# Designing an antibody Fv against bacterial thioredoxin

Target, bacterial thioredoxin: MAALEVDIDNFDTLVLGESHHRLVVLDISAQWCGPCNILEPIINSVSLEYDEKQFLLTKIEAEDENMKIAGRYGVRGFPTVIAFINGQEVDRFHSAQTANFVREFIDDNLDKNS

Starting binder, with VH and VL each numbered sequentially: VH: QVQLQESGPGLVKPSETLSLTCTVSGFSKNPTNLHWVRQAPGKGLEWLGVIRHGGKTYYNTPFTSRLTISVDTSKNQFSLKLSSVTAADTAVYYCARSRRGGFDHWGQGTLVTVSS VL: EIVLTQSPDFQSVTPKEKVTITCRASQSLLDALHWYQQKPDQSPKLLIKHVSTLHSGIPSRFSGSGSGTDFTLTINSLEAEDAATYYCQQSADQIRTFGQGTKLEIK

Predicted complex (target, then binder):
């Protein structure tokens, strides 16, 4: 399953607003990014292991106006993955990671939200 | 900070079930990614299995028929049951917690001897 | 199953020497490789996570390097308290595995 694609116009609603109801994880990616291409199938597959009521995977392509989101969160490289709870960043990681890394990242942040 | 402590009988008879409990204390509301690792005397570390968020379990291949890991969230405990034990199951048993793949917290370990 | 093979199995070393321990994986791990120290009658202690990140409280004489399938733990200027057994561990697979261990002792 693909992540919910977001952009500068709906970020506040679909990421920050939604994070008041469930853990929201945002994949900040770029085109022509090898590590992004490694992570995407992994994070999409791992996300299927979680209940939609507890967790939402989102993705933003850091291009054009969307670069303002990357700037807002001080992103220095791609991919950068950020977890949100109650409108606030609570955790992040960088670059390509294994499925087990991603699982434990999500699990740890679900633990914070419960 | 998270603390882990194993408890259970130190002596188990052959063919019986080895049963251990790990008590988790600390800041976490629903501790996840809790592992059992063992070490036979003079030998290396052997990973047994994990219990994850939602109670999902994964066991090392040789143990899939004998091993059960479970959690009691009301007591902040998770447990190990290993059935049909032999002398080869004599080991120090550790519980551990992983973060992003690394085991950053370990219990002190408990020796279980399988002997008649 | 991902097999981790450490080398050497055993090494007797003099204090102040540089010590190198290797871990070779049967398949690529990305950065999902961790190192532990275990002193006699103690629990394992995480030294290095994700190939090269020193865990909190670990002395800077320890370092890690490598990529893909070949990884190295280095102890610069060995101290007597470093006499221990060292393990690598992978977390790339759902089923975790350890290397067979490398025992260091002081001459």
């Amino acid at each position: 399953m693909a992540a919910l694609e977001v952009d500068i116009d709906n970020f506040d609603t679909l990421v920050l607003g939604e994070s008041h109801h469930r853990l929201v994880v945002l994949d900040i990616s770029a085109q022509w990014c090898g590590p992004c291409n490694i992570l995407e199938p992994i994070i999409n597959s791992v996300s299927l292991e979680y209940d939609e009521k507890q967790f939402l995977l989102t993705k933003i392509e850091a291009e054009d106006e969307n670069m303002k989101i990357a700037g807002r969160y001080g992103v220095r490289g791609f991919p950068t993955v950020i977890a949100f709870i109650n409108g606030q960043e609570v955790d992040r990681f960088h670059s390509a990671q294994t499925a087990n890394f991603v699982r434990e990242f999500i699990d740890d942040n679900l633990d914070k939200n419960s | 900070q998270v603390q882990l402590q194993e408890s259970g009988p130190g002596l188990v008879k052959p063919s019986e079930t080895l049963s251990l409990t790990c008590t988790v204390s600390g800041f976490s509301k629903n501790p996840t990614n809790l592992h059992w690792v063992r070490q036979a005397p003079g030998k290396g570390l052997e990973w047994l299995g994990v219990i994850r968020h939602g109670g999902k379990t994964y066991y090392n291949t040789p143990f899939t028929s004998r091993l059960t890991i479970s959690v009691d969230t009301s007591k902040n405990q998770f447990s190990l049951k290993l059935s049909s034990v032999t002398a080869a199951d004599t080991a120090v048993y550790y519980c551990a917690r992983s973060r992003r793949g690394g085991f950053d917290h370990w219990g002190q370990g408990t020796l279980v001897t399988v002997s008649s | 199953e991902i097999v981790l093979t450490q080398s050497p199995d055993f090494q007797s070393v003099t204090p102040k020497e540089k010590v190198t321990i290797t871990c070779r994986a049967s398949q690529s791990l990305l950065d999902a490789l961790h190192w532990y120290q275990q002193k006699p009658d103690q629990s394992p202690k995480l030294l290095i996570k994700h190939v090269s990140t020193l865990h909190s409280g670990i002395p800077s004489r320890f370092s890690g390097s490598g990529s893909g399938t070949d990884f190295t733990l280095t102890i610069n200027s060995l101290e007597a308290e470093d006499a221990a057994t060292y393990y690598c561990q992978q977390s790339a697979d759902q089923i975790r595995t350890f290397g067979q261990g490398t025992k260091l002792e002081i001459k």

Every structure and binding effect described here is inferred by computation, not observed in an experiment.

## Variant 1

Are VH p.Thr32Gly and VL p.Ala92Gly tolerated together without loss of predicted affinity?

Result: No, predicted affinity falls sharply, and the starting design remains the current lead. VH Thr32 in CDR-H1 only grazes target Asp107, as VL Ala92 in CDR-L3 does target Thr98 and Asn100, yet the variant cannot be placed reliably on the target. Such light contacts hardly explain the loss. Glycine may make one or both loops too flexible.

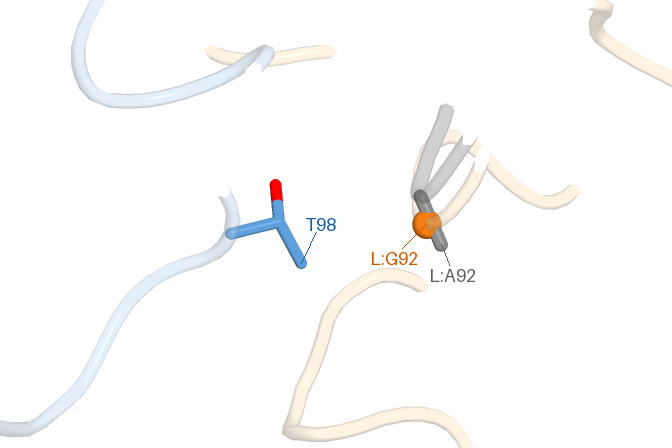
VL p.Ala92Gly beside target Thr98, with the old side chain in gray, the new in orange and target residues in blue. Only one of the repeated predictions is pictured each time, with dashes for its possible hydrogen bonds; some don't hold up in repeat predictions, and the text doesn't count them.

## Variant 2

What does VH p.Gly101Arg do to binding?

Result: It impairs predicted binding. The backbone of VH Gly101 in CDR-H3 hydrogen-bonds to target Glu104, whereas arginine finds no lasting partner. Neighboring VH Arg100 gains contacts with target Glu104 and Asp108 but loses its hydrogen bond to the backbone of target Arg92. The loop probably has to rearrange to accommodate a side chain here.

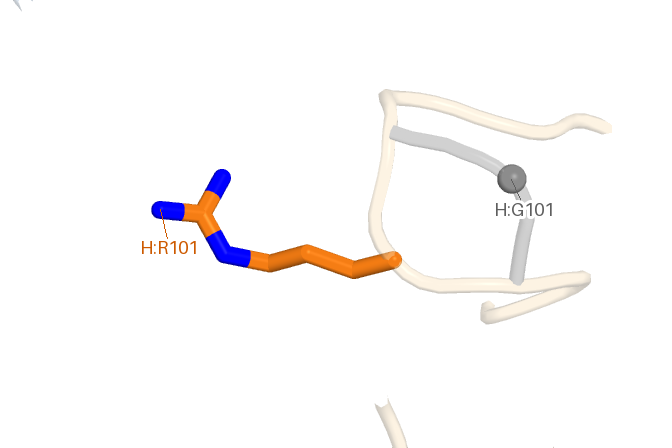
VH p.Gly101Arg, with the old binder overlaid on the new pose and no target residue near enough to draw.

## Variant 3

Do VH p.Arg100Tyr and VL p.Ala32Leu affect how the binder binds the target?

Result: They seem to: predicted binding weakens greatly. VH Arg100 in CDR-H3 forms a salt bridge with target Asp91, hydrogen-bonds to the backbone of target Arg92 and lies against target Phe101 and Phe105. VL Ala32 in CDR-L1 just brushes target Thr98. The variant has no dependable binding mode. Tyrosine cannot supply the salt bridge, a plausible cause, although the bulkier leucine may also interfere.

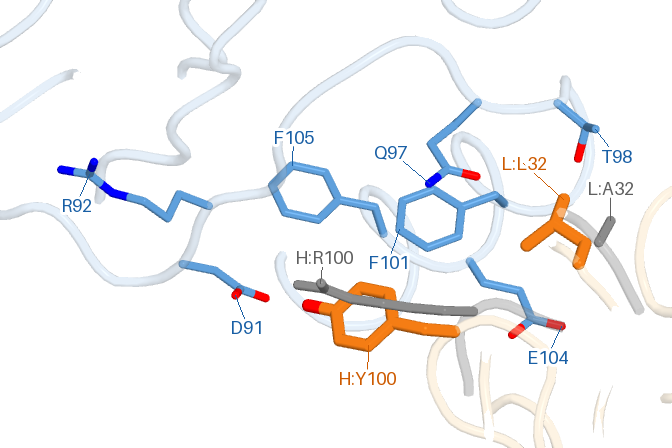
VH p.Arg100Tyr and VL p.Ala32Leu with target Asp91, Arg92, Thr98, Phe101 and Phe105.

## Variant 4

Is binding preserved, improved or reduced following VH p.Asn30Ser and VH p.Asn33Gln?

Result: Greatly reduced, according to the prediction. In CDR-H1, VH Asn30 hydrogen-bonds to target Ser114 and, through its backbone, to target Asp111. VH Asn33 rests against target Glu104 and hydrogen-bonds to target Asp107. No convincing complex emerges after the changes. Glutamine may hold its amide too far out for that bond, but this pair does not separate the two effects.

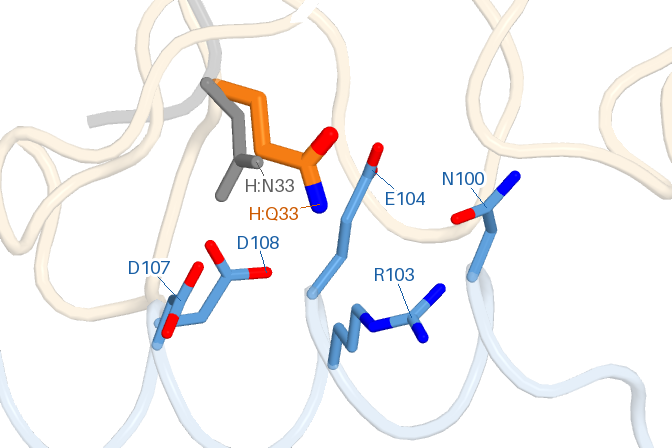
VH p.Asn33Gln overlaid on the earlier pose, near target Arg103, Glu104, Asp107 and Asp108.

## Variant 5

Does VH p.Asn33Asp leave predicted affinity intact?

Result: No, computed affinity drops steeply. Aspartate is about the size of asparagine, but it replaces a hydrogen-bond donor with a negative charge beside target Glu104 and Asp107. The binder's placement becomes uncertain, probably because this acidic helix repels the new carboxylate.

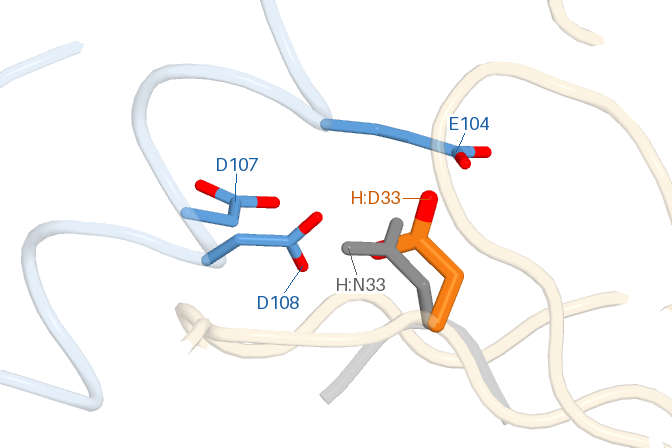
VH p.Asn33Asp overlaid on the earlier pose, near target Glu104, Asp107 and Asp108.

## Variant 6

Do VH p.His53Ile and VH p.Arg100Val confer improved recognition of the target?

Result: No, predicted recognition worsens. In CDR-H2, VH Ile53 keeps the histidine's contact with target Asp107 but loses target Leu110. VH Val100 still touches target Phe101 and retains the backbone hydrogen bond to target Glu104, but no longer reaches target Asp91, Arg92 or Phe105. A short, neutral side chain seems a poor substitute for arginine, though either change could contribute.

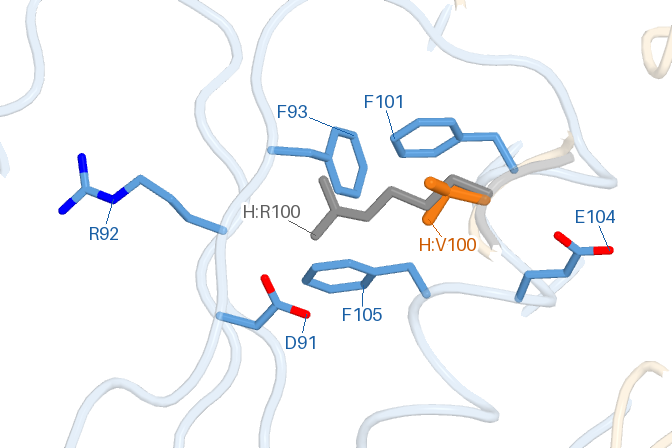
VH p.Arg100Val with target Asp91, Arg92, Phe101, Glu104 and Phe105.

## Variant 7

Is VH p.Arg97Ser tolerated without loss of predicted affinity?

Result: No, much of the predicted affinity is lost. VH Arg97 has no persistent contact with the target, yet the serine variant yields no trustworthy complex. Direct contacts do not explain this. An arginine at the base of CDR-H3 often supports the loop's shape, and it may do so here.

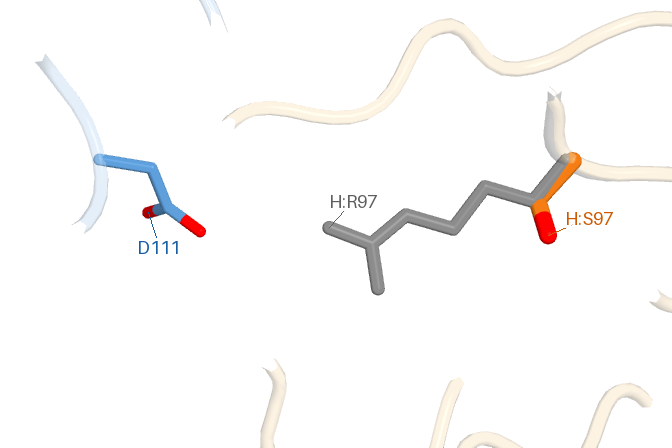
VH p.Arg97Ser overlaid on the earlier pose, with target Asp111.

## Variant 8

What do VH p.Asn30Ser and VL p.Leu30Met do to binding?

Result: They enhance predicted binding, and both enter the current lead. In CDR-L1, VL Met30 keeps the leucine's packing against target Gln97 and Thr98 and also reaches target Ala96. VH Ser30 retains the backbone hydrogen bond to target Asp111 but gives up the bond to target Ser114. The longer, flexible methionine may fit this target loop better, although its effect is not isolated. Since serine is acceptable here, VH Gln33 becomes the likelier cause of the loss in variant 4.

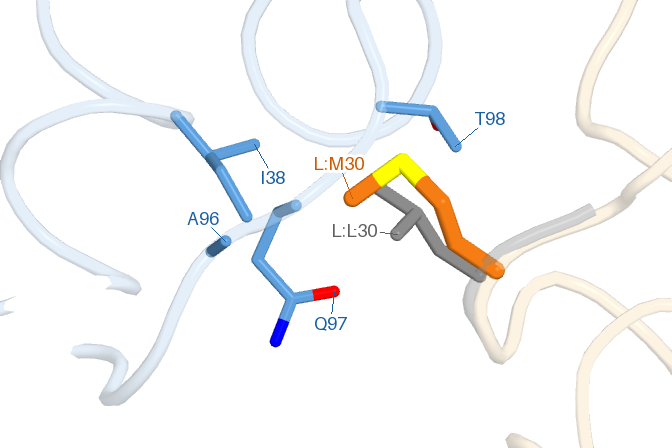
VL p.Leu30Met with target Ile38, Ala96, Gln97 and Thr98.

## Variant 9

Do VH p.Arg99Asp and VH p.Gly102Ala affect how the binder engages the target?

Result: They appear to: modelled binding is far weaker. In CDR-H3, VH Arg99 forms a salt bridge with target Asp108, despite lying near target Lys112, while VH Gly102 has no regular target partner. The variant cannot be positioned with confidence. Reversing the charge probably sets up repulsion with target Asp108, and alanine could also strain the loop.

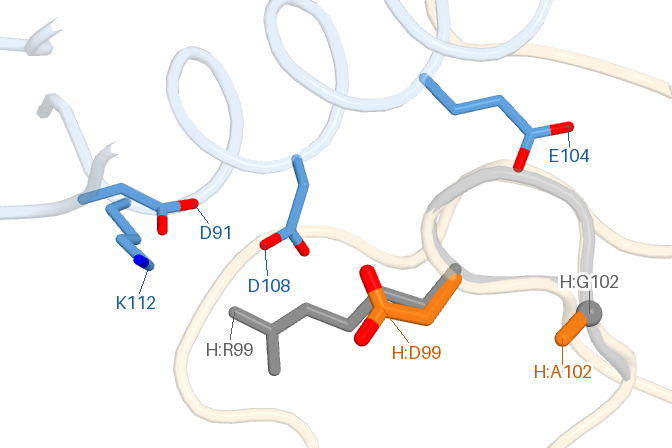
VH p.Arg99Asp and VH p.Gly102Ala overlaid on the earlier pose, with target Asp91, Glu104, Asp108 and Lys112.

## Variant 10

Is binding preserved, improved or reduced following VH p.Arg99Lys and VL p.Asp31Asn?

Result: Improved in the prediction, so both changes join the current lead. VH Lys99 only skims target Glu104 and Asp108 in this model, shedding both the arginine's salt bridge and its closeness to the positive target Lys112. In CDR-L1, VL Asn31 hydrogen-bonds to target Gln97, which the aspartate scarcely reaches. VH Phe27 and Ser28 also settle against target Asp111. The gain may reflect the new contacts, reduced repulsion or both.

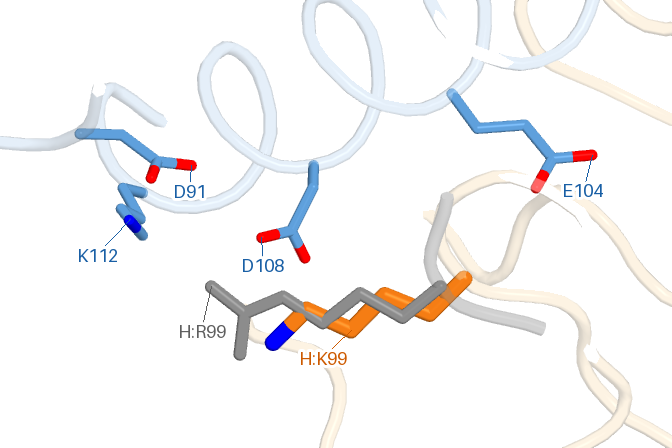
VH p.Arg99Lys with target Asp91, Glu104, Asp108 and Lys112.

## Variant 11

Do VL p.Met30Leu and VL p.Asn31Asp leave predicted affinity intact?

Result: No, predicted affinity drops. Restoring the original CDR-L1 removes the packing against target Ala96 and the hydrogen bond to target Gln97. Because VH is unchanged, the comparison suggests that at least one of VL Met30 and Asn31 is useful in its own right. The current lead keeps both.

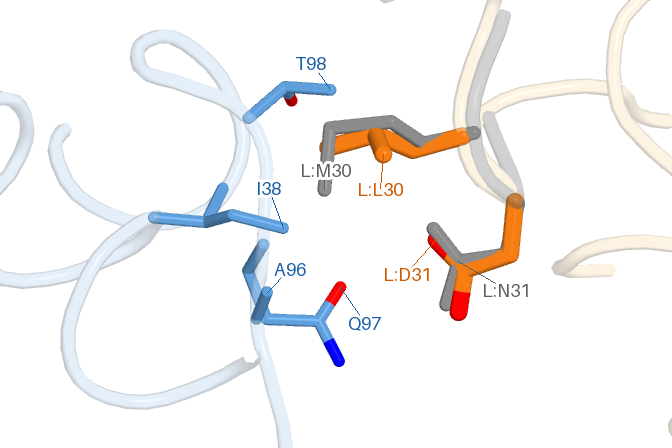
VL p.Met30Leu and VL p.Asn31Asp with target Ile38, Ala96, Gln97 and Thr98.

## Variant 12

Do VH p.Lys56Glu and VH p.Arg100Ile confer improved recognition of the target?

Result: No, computed recognition worsens markedly. VH Lys56 in CDR-H2 hydrogen-bonds to the backbone of target Glu49, whereas glutamate makes no stable contact. VH Ile100, like valine, keeps target Phe101 and Glu104 but loses target Asp91, Arg92 and Phe105. VH Phe27 and Ser28 also lose contacts with target Asp111. Both changes remove positive charge facing an acidic surface, so they may share responsibility.

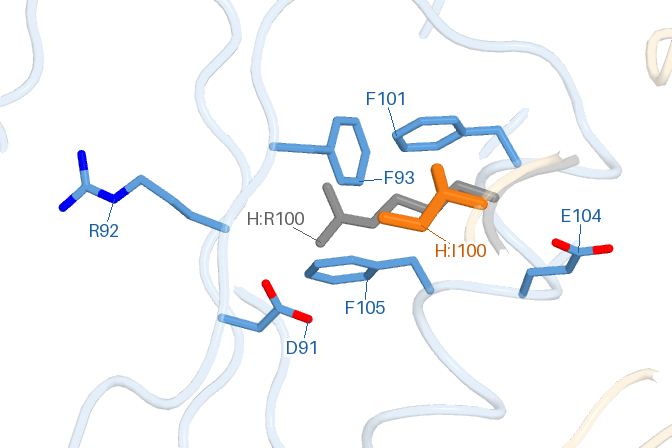
VH p.Arg100Ile with target Asp91, Arg92, Phe101, Glu104 and Phe105.

## Variant 13

Is VH p.Gly101His tolerated without loss of predicted affinity?

Result: No, a large loss of affinity is predicted. Histidine lightly touches target Phe101 and forfeits the glycine's backbone hydrogen bond to target Glu104. Contacts shift elsewhere too: VH His53 gains a hydrogen bond to target Asp111, while VH Phe27 and Ser28 lose contacts with it. Together with variant 2, this suggests that the loop needs glycine's small size or backbone freedom.

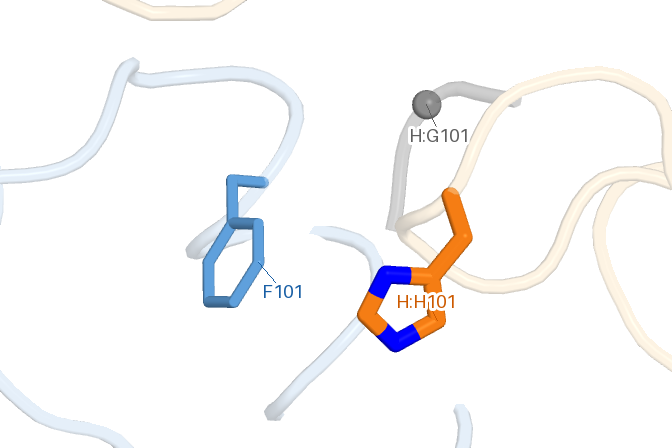
VH p.Gly101His beside target Phe101, with the old binder overlaid on the new pose.

## Variant 14

What does VL p.Gln94Asp do to binding?

Result: It enhances modelled binding and becomes part of the current lead. VL Gln94 in CDR-L3 makes only glancing contact with target Asn100 and Arg103, whereas aspartate forms a salt bridge with that arginine. This single change probably succeeds because it meets a positive spot on an otherwise largely acidic helix.

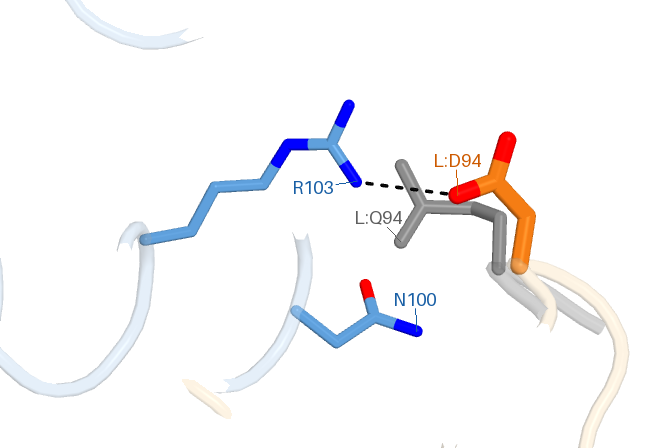
VL p.Gln94Asp with target Asn100 and Arg103.

## Variant 15

Do VH p.Thr32Arg and VL p.Ile95Pro affect how the binder binds the target?

Result: They do not appear to: predicted binding is about the same, and neither is kept. VH Arg32 trades the threonine's faint contact with target Asp107 for packing and a salt bridge with target Asp111. VL position 95 in CDR-L3 has no consistent target contact either way. Elsewhere, VH Phe27 and Ser28 stop packing against target Asp111, VH Lys56 gains a bond to the backbone of target Glu49, and VL Asp94 replaces VL Asp93 in bonding to target Asn100. Gains and losses may simply cancel.

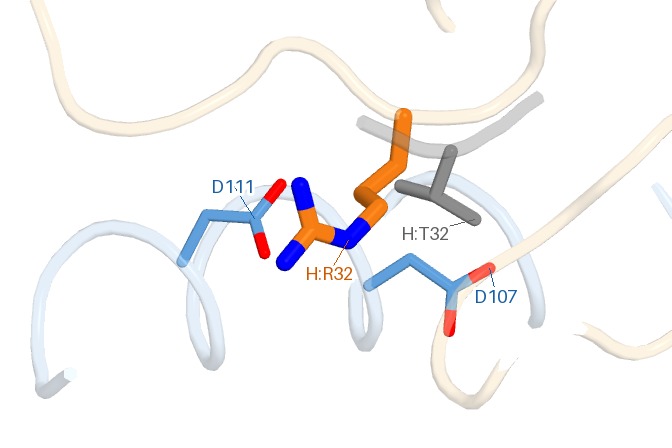
VH p.Thr32Arg with target Asp107 and Asp111.

## Variant 16

Is binding preserved, improved or reduced following VH p.Tyr58Asp and VL p.Ala92Phe?

Result: Predicted binding is improved, and the current lead takes both changes. VL Phe92 lies against target Thr98, which alanine hardly reaches. Neither residue at VH position 58 in CDR-H2 holds a target contact. VH Thr32 gains packing against target Asp107, while VH Arg52 loses its bonds to target Tyr50 and Asp107. The aromatic ring plausibly fills spare room, but an indirect benefit from the aspartate cannot be excluded.

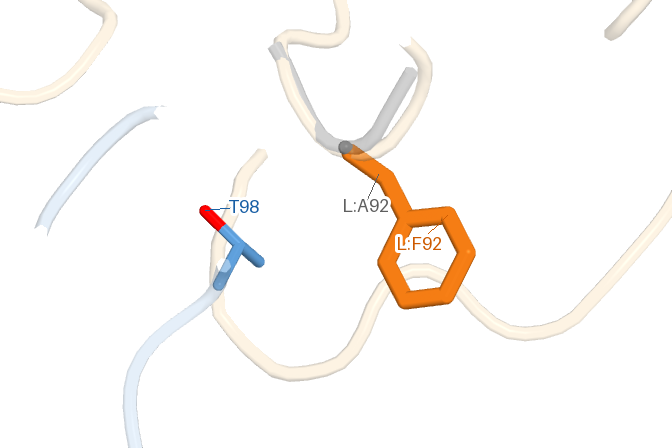
VL p.Ala92Phe beside target Thr98.

## Variant 17

Do VH p.Phe27Lys and VH p.His53Leu leave predicted affinity intact?

Result: No, expected affinity drops, and neither change is kept. VH Phe27 in CDR-H1 rests against target Asp111, whereas lysine finds no firm partner. Nearby hydrogen bonds to that aspartate rearrange, and VH Lys29 loses its bond to the backbone of target Leu110. VH Leu53 touches target Tyr50 and Asp107 just as histidine does. The contacts point toward a disturbed CDR-H1, without ruling out a cost from leucine.

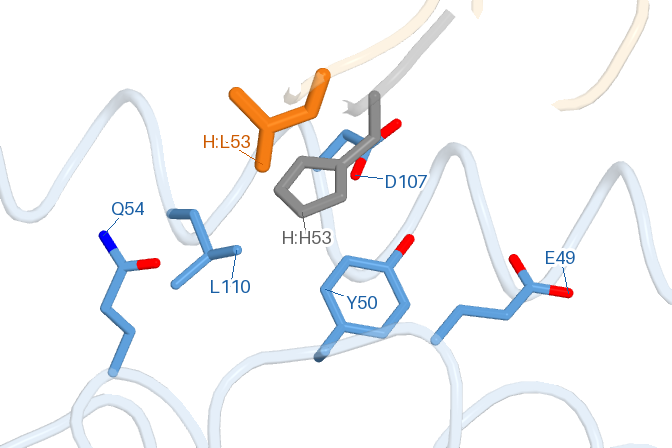
VH p.His53Leu with target Glu49, Tyr50, Gln54, Asp107 and Leu110.

## What this target wants from a binder

The best design overall is variant 16, which is predicted to bind far better than the start. It carries VH p.Asn30Ser, p.Tyr58Asp and p.Arg99Lys, together with VL p.Leu30Met, p.Asp31Asn, p.Ala92Phe and p.Gln94Asp.

Final sequence: VH: QVQLQESGPGLVKPSETLSLTCTVSGFSKSPTNLHWVRQAPGKGLEWLGVIRHGGKTDYNTPFTSRLTISVDTSKNQFSLKLSSVTAADTAVYYCARSKRGGFDHWGQGTLVTVSS VL: EIVLTQSPDFQSVTPKEKVTITCRASQSLMNALHWYQQKPDQSPKLLIKHVSTLHSGIPSRFSGSGSGTDFTLTINSLEAEDAATYYCQQSFDDIRTFGQGTKLEIK

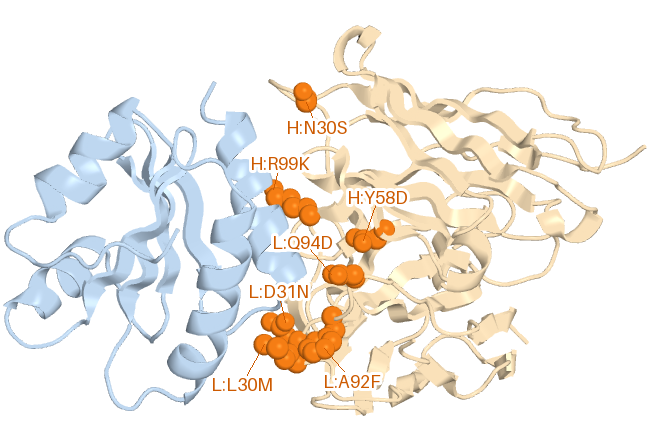
The final complex, with the target in pale blue, the binder in pale orange and side chains that differ from the start as orange spheres.

The predictions favor a binder that matches the target's charges locally. In the confidently modelled final interface, target Glu104 takes hydrogen bonds from VH Ser98 and the CDR-H3 backbone, plus a salt bridge from VL Arg96. Target Asp107 pairs with the short, neutral amide of VH Asn33, and target Asp108 now forms a salt bridge with VH Lys99. VH Arg100 offers both charge for target Asp91 and length to lie along target Phe101 and Phe105. An acidic side chain suits VL position 94, opposite target Arg103.

Around this core, the predictions favor larger nonpolar side chains at VL positions 30 and 92 and an amide at VL position 31, all facing the target loop from Ala96 to Thr98, along with VH Phe27 against target Asp111. These preferences come from paired changes and are individually less certain.

The predictions disfavor aspartate at VH position 33, bulky replacements for VH Gly101 and serine in place of VH Arg97, even though that arginine holds no target contact. Paired changes also argue against an acid at VH position 99, neutral replacements for VH Arg100, glutamine at VH position 33, and introducing glycine at both VH position 32 and VL position 92.